User: I want to learn what makes a nanobody better against a bacterial PPC domain-containing protein. This is the target: MEYKRFGQKIILRLNPGEEVTECIREVCRTEKVALGEVSGLGAACEVELGVFDTTQKKYYGKSFKGIYEIASLTGNITQQGENPYLHLHMVIGNPLDGECHGGHLNRAVISATAEIFITVIDGTAGRRMSETIGLNLIEFPQA
And this is the starting nanobody, 113 residues long: QVQLVESGGGLVQPGRSLRLSCAASGYTLKYQLLAWYRQAPGKQRELVASIDSKVYTDYADSVKGRFTISRDNGKNTVYLQMNSLKPEDTAVYYCNVAEIDYWGQGTQVTVSS
What kind of site is it?

Reply: It is a mixed surface. A helix offers charged residues (E22, R25, E26, R29), strands offer aromatic and nonpolar ones (F52, Y59, Y85, L86, L135) as well as H104 and R107, and a loop from Q80 to P84 borders them. The nanobody covers it with all three CDRs and some framework. Numbers simply run along each chain. Everything here, structures and outcomes alike, is a model's prediction; nothing has been measured in a laboratory.

User: Take a first mutant with three swaps: L to K at position 33 in CDR1, and E to D at position 99 and D to P at position 101, both in CDR3. How does it compare with the start?

Reply: In the start, L33 packs against the target's N83. E99 forms a salt bridge with R25 and contacts Y85 and L86, while D101 touches Y59 and L135 and hydrogen-bonds Y85 and N136. Predicted binding is improved, so this triple mutant becomes the reference. K33 now hydrogen-bonds the backbone of P84, D99 gives up R25 but keeps Y85 and the backbone of L86, and P101 sits against F52, Y59 and L135. Nonpolar proline probably suits those neighbors better than a charged residue, though the three swaps can't be separated.

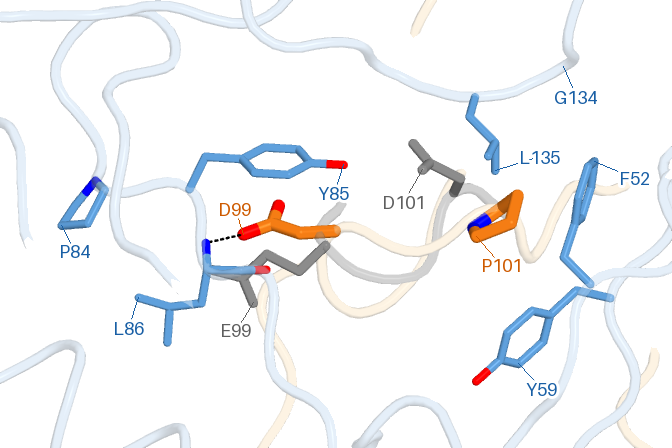
E99D and D101P beside target residues F52, Y59, Y85, L86 and L135, with old side chains gray, new ones orange and the target blue. In every panel, a dashed line is a polar contact in that particular model; a bond that most other predictions lack is treated as absent in the text.

User: From that reference, what about Q to F at position 32 in CDR1, D to S at position 52 in CDR2, and P to G at position 101?

Reply: Q32 hydrogen-bonds the backbone of the target's N106, D52 pairs with R29, and P101 has the nonpolar contacts just described. The mutant is much less likely to bind, by the model, and the reference stands. No trustworthy placement emerges, so there are no new contacts to read. One plausible factor is that serine lacks the charge to pair with R29, but any of the three could be responsible.

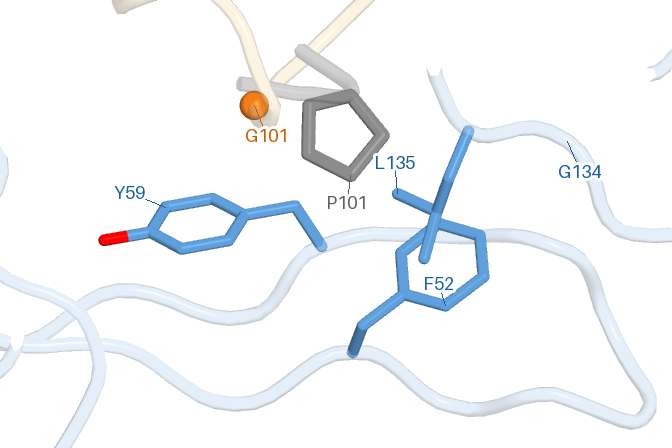
P101G near target residues F52, Y59, G134 and L135.

User: Next, Y to D at position 31 in CDR1, D to T at position 58 in CDR2, and D back to E at position 99?

Reply: In the reference, Y31 packs on the target's E19 and V109, D58 contacts G81 and E82 and hydrogen-bonds the backbone of E82, and D99 holds Y85 and L86. Together the swaps are expected to reduce affinity. Yet D31 gains a salt bridge with R107, and E99 recovers the one with R25. T58 only packs on N83, and K54 loses E22. Perhaps an acid at 31 is poorly placed so near E19, but the new salt bridges show that the contacts don't fully explain the result.

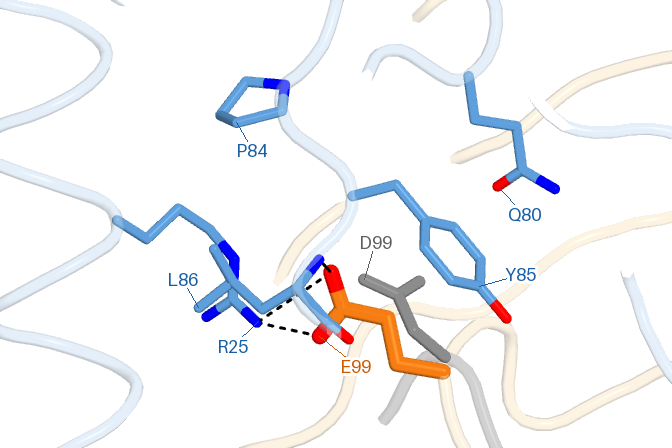
D99E with target residues R25, Y85 and L86 close by.

User: Suppose Y becomes F at position 27, Y becomes S at position 31, and D becomes W at position 58.

Reply: Y27, in CDR1, packs on the target's E48 and N106; Y31 and D58 have the contacts given above. This mutant is computed to be unfavorable next to the reference. F27 keeps N106 but loses E48. S31 touches E19 and hydrogen-bonds R107, and W58 packs on E82 and N83 without the old backbone hydrogen bond. Serine is small and has no ring to cover the surface Y31 did, which may contribute, but the blame is shared among three swaps.

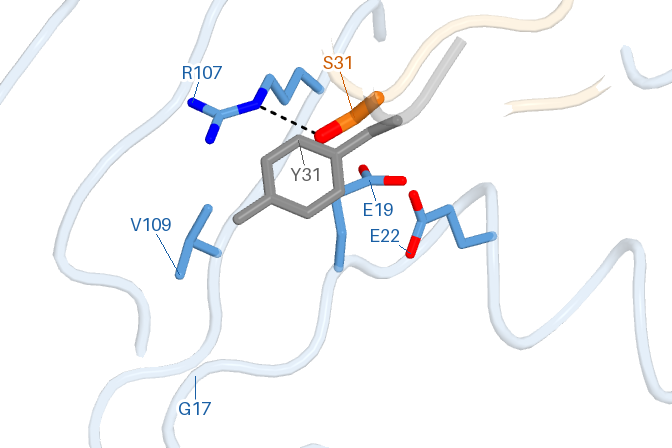
Y31S among target residues E19, E22, R107 and V109.

User: Can position 58 be tested by itself, with D to Q?

Reply: Yes, and here D58 is the only residue replaced, with its contacts to the target's G81 and E82. Predicted binding is reduced. Oddly, Q58 makes more hydrogen bonds than D58 did: to N83's side chain and to the backbones of Q80 and N83. The contacts don't explain the drop. All one can say is that glutamine lacks aspartate's negative charge, and that extra hydrogen bonds don't guarantee a better design.

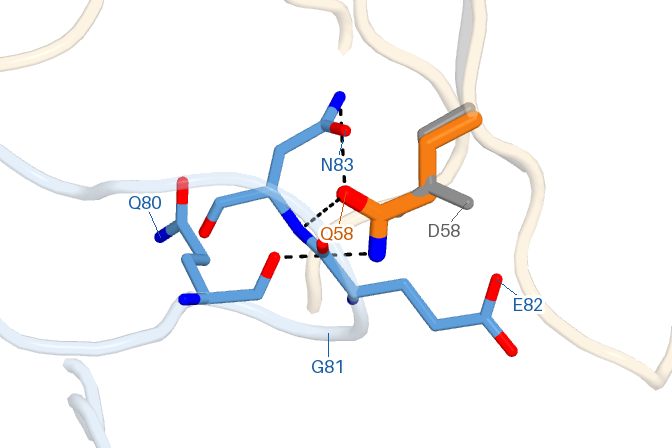
D58Q facing target residues Q80, G81, E82 and N83.

User: Now Y to F at position 56 in CDR2, with D to N at position 99 and I to M at position 100 in CDR3?

Reply: Y56 packs on the target's R29, D99 on Y85, and I100 on H104 and N106. The combination is predicted to be severely damaging. The modelled complex is too uncertain to show what the new side chains do. Asparagine is close to aspartate in size but uncharged, so lost charge at 99 is one candidate; the other two swaps can't be excluded.

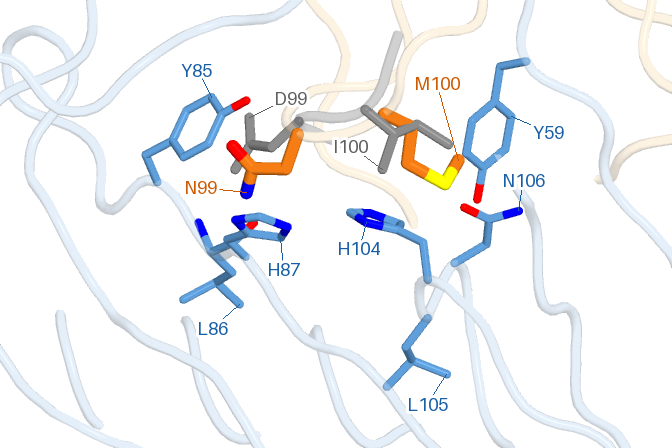
D99N and I100M laid onto the earlier design's pose, near target residues Y85, L86, H104 and N106.

User: And Y to I at position 31, D to S at position 58, P to H at position 101?

Reply: The reference has Y31 on the target's E19 and V109, D58 on G81 and E82, and P101 on F52, Y59 and L135. Against that, the mutant is less likely to bind, by the model. I31 packs on E19, E22 and R107, S58 makes only faint contact with E82 and N83, and H101 keeps Y59 and L135 but not F52. D99 also drops its hydrogen bond to L86. Histidine is more polar than proline, a possible mismatch with this nonpolar patch, though the effect isn't isolated.

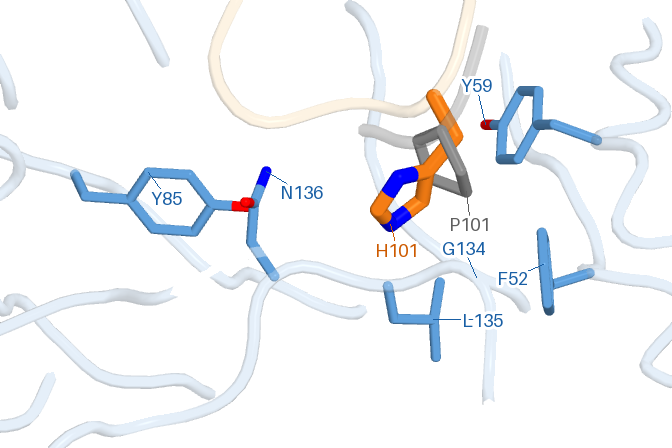
P101H next to target residues F52, Y59 and L135.

User: What if K becomes N at position 33, D becomes E at position 99, and P becomes L at position 101?

Reply: K33 holds the backbone of the target's P84, D99 sits by Y85 and L86, and P101 by F52, Y59 and L135. The trio is expected to reduce affinity sharply. The whole nanobody shifts on the target. N33 reaches R25 as well as P84, E99 moves to Y85, H87 and H104, and L101 retains only Y59. Leucine is nonpolar too, so polarity alone doesn't secure position 101; its different size and shape may matter, alongside the other swaps.

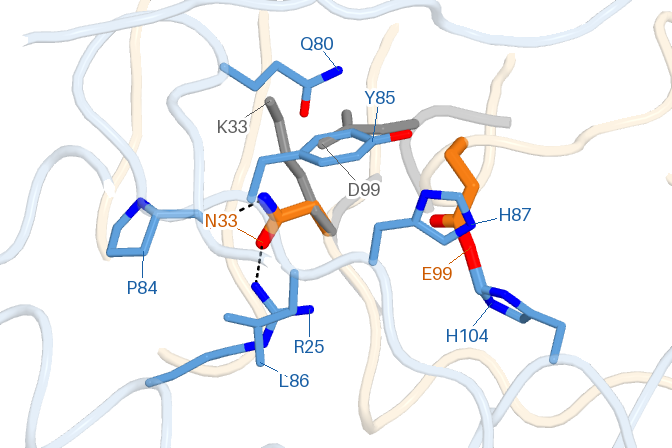
K33N and D99E, with the old binder laid onto the new pose, near target residues R25, P84, Y85, H87 and H104.

User: Here is a single swap: S to N at position 53 in CDR2.

Reply: S53 hydrogen-bonds the target's E22. This one change is computed to be highly unfavorable, and the model no longer places the nanobody with confidence. Asparagine is also polar, so the likelier problem is its larger size, but without a reliable pose that remains a guess.

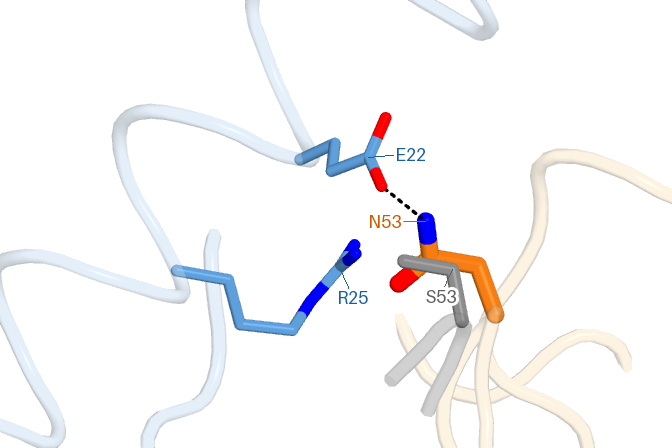
S53N with target residues E22 and R25.

User: Then Y to F at position 27, K to N at position 33, and K to D at position 54 in CDR2?

Reply: Y27 touches the target's E48 and N106, K33 the backbone of P84, and K54 packs on E22. The mutant is predicted to be badly damaging relative to the reference, again with no dependable pose. D54 would put a negative charge near the negative E22, a likely source of repulsion, but the swaps at 27 and 33 may share the cost.

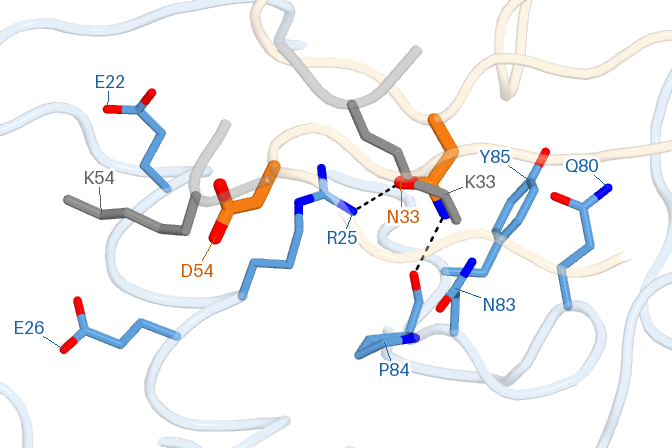
K33N and K54D around target residues E22, R25, N83 and P84.

User: How about Y to H at position 31, D to Y at position 52, and D to E at position 99?

Reply: Y31 packs on the target's E19 and V109, D52 forms its salt bridge with R29, and D99 holds Y85 and L86. Predicted binding is reduced. H31 turns to E22, Y52 packs on R25, and E99 regains its salt bridge with R25. Meanwhile Q32, S50 and S53 lose their hydrogen bonds to the target. Tyrosine can't replace the charge pairing of D52 with R29, which may be part of the loss.

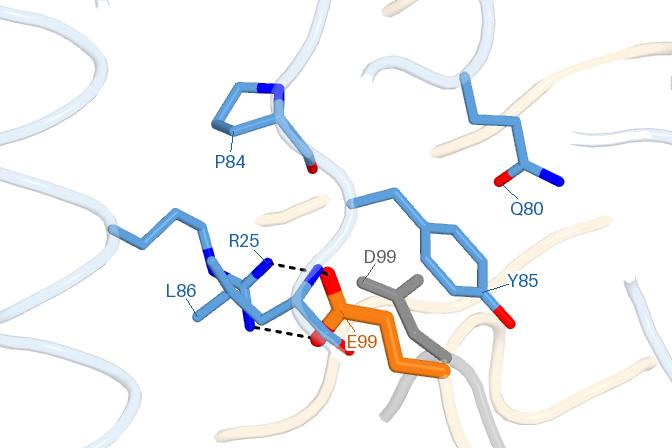
D99E beside target residues R25, Y85 and L86.

User: Back to position 53, this time S to K alone. Doesn't E22 invite a positive charge?

Reply: On paper, yes, since S53 already hydrogen-bonds that target glutamate. By the model, though, K53 is far less likely to bind than the reference, and no confident pose remains to inspect. Like asparagine, lysine is bigger than serine, so limited room is an inference that fits both swaps.

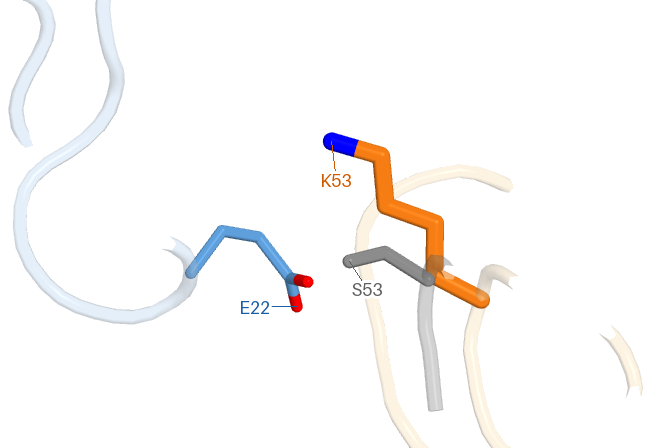
S53K and target residue E22.

User: Try Y to Q at position 56, T to D at position 57, and D to Q at position 99.

Reply: Y56 packs on the target's R29, T57 in CDR2 lightly grazes N83, and D99 sits by Y85 and L86. The mutant is computed to be strongly unfavorable. The nanobody settles in a different pose, where Q56 and D57 have no lasting contact and Q99 reaches T21, R25, L105 and N106. K33 loses P84. Glutamine has no aromatic ring to pack on R29, one possible reason among three swaps.

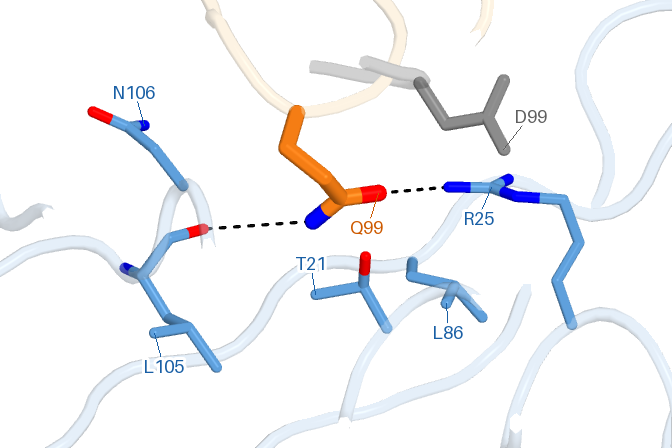
D99Q, with the old binder laid onto the new pose, near target residues T21, R25, L105 and N106.

User: A subtle one: I to L at position 100, nothing else.

Reply: I100 packs on the target's H104 and N106. Even this conservative swap is expected to reduce affinity. L100 touches the same two residues, and the only listed loss is Y102's hydrogen bond to the backbone of G61. The two side chains match in size and polarity but branch differently, so shape may matter; the contacts say little more.

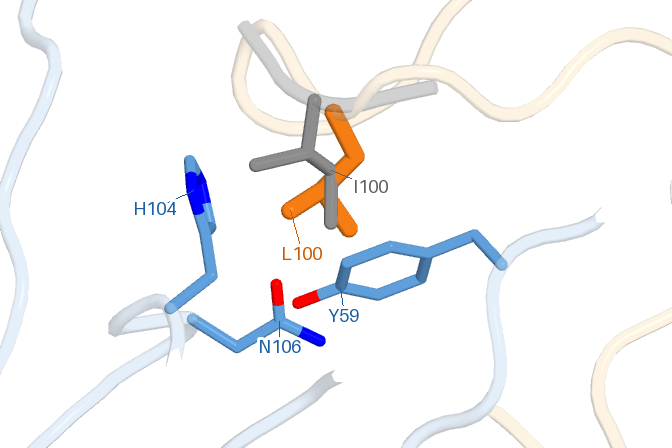
I100L with target residues Y59, H104 and N106.

User: And Q to D at position 32, also alone?

Reply: Q32 hydrogen-bonds the backbone of the target's N106. The swap is predicted to be advantageous, and the mutant becomes the new reference. D32 forms a salt bridge with R107, and the backbone of T28 gains a hydrogen bond to the same arginine. Y37 and R45 each lose a hydrogen bond elsewhere. An acid facing a positive arginine is the natural explanation.

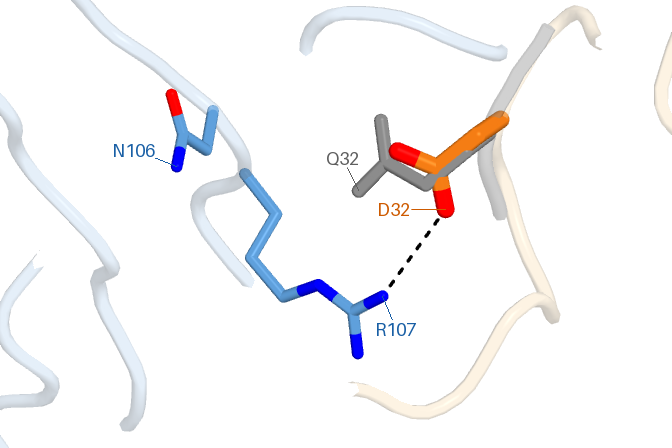
Q32D near target residues N106 and R107.

User: Building on that, S to N at position 50 in CDR2, with A to N at position 98 and Y to N at position 102 in CDR3?

Reply: S50 hydrogen-bonds the target's N83, A98 has no steady contact, and Y102 packs on Y59 and hydrogen-bonds E48, N106 and the backbone of G61. The model computes this mutant to be favorable, and it replaces the reference. N50 keeps its hydrogen bond and adds packing on N83. N98 hydrogen-bonds T21, R25 and N106. N102 retains only Y59, while Q1 gains contacts with Y59, Y60 and G61. A polar side chain at 98 plausibly suits its polar neighbors, but the three swaps came together.

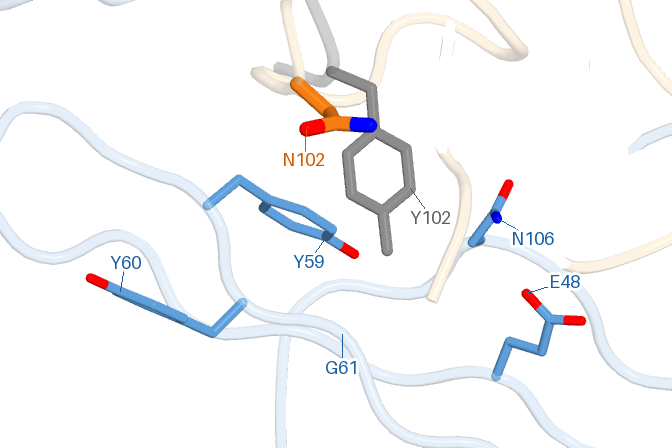
Y102N around target residues E48, Y59, G61 and N106.

User: So which design finishes on top?

Reply: That latest mutant, which is predicted to be far better than the start, with a confidently modelled interface. Its sequence is: QVQLVESGGGLVQPGRSLRLSCAASGYTLKYDKLAWYRQAPGKQRELVANIDSKVYTDYADSVKGRFTISRDNGKNTVYLQMNSLKPEDTAVYYCNVNDIPNWGQGTQVTVSS

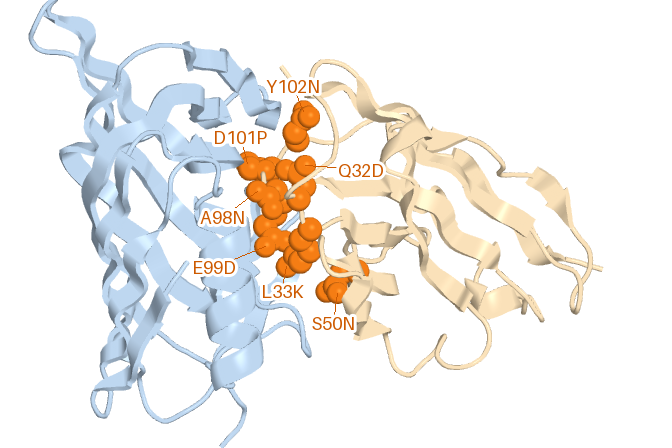
The whole final complex, target pale blue and nanobody pale orange, with side chains that differ from the start as orange spheres.

User: What does this target want from a binder, then?

Reply: The clearest lessons come from single swaps. The predictions favor an acid at 32, facing the target's R107; small serine at 53, beside E22; aspartate at 58, by the loop at G81 and E82; and isoleucine at 100, against H104 and N106.

Other lessons are less certain because swaps came together. At 101, proline fits the patch of F52, Y59 and L135, while glycine, histidine and leucine all appear in losing sets. At 99, aspartate beside Y85 and L86 outlasts glutamate, asparagine and glutamine. Tyrosine looks worth keeping at 31 and 56, as does aspartate at 52, near R25 and R29. Lysine at 33 reaches P84, and asparagines at 50, 98 and 102 are favored as a group.

As for what to avoid, the predictions count against bulk at 53, and they give reason for caution about negative charge at 54, near E22. They also warn against judging a swap by its hydrogen bonds or salt bridges alone: Q58 and E99 gained some, yet their mutants fell behind.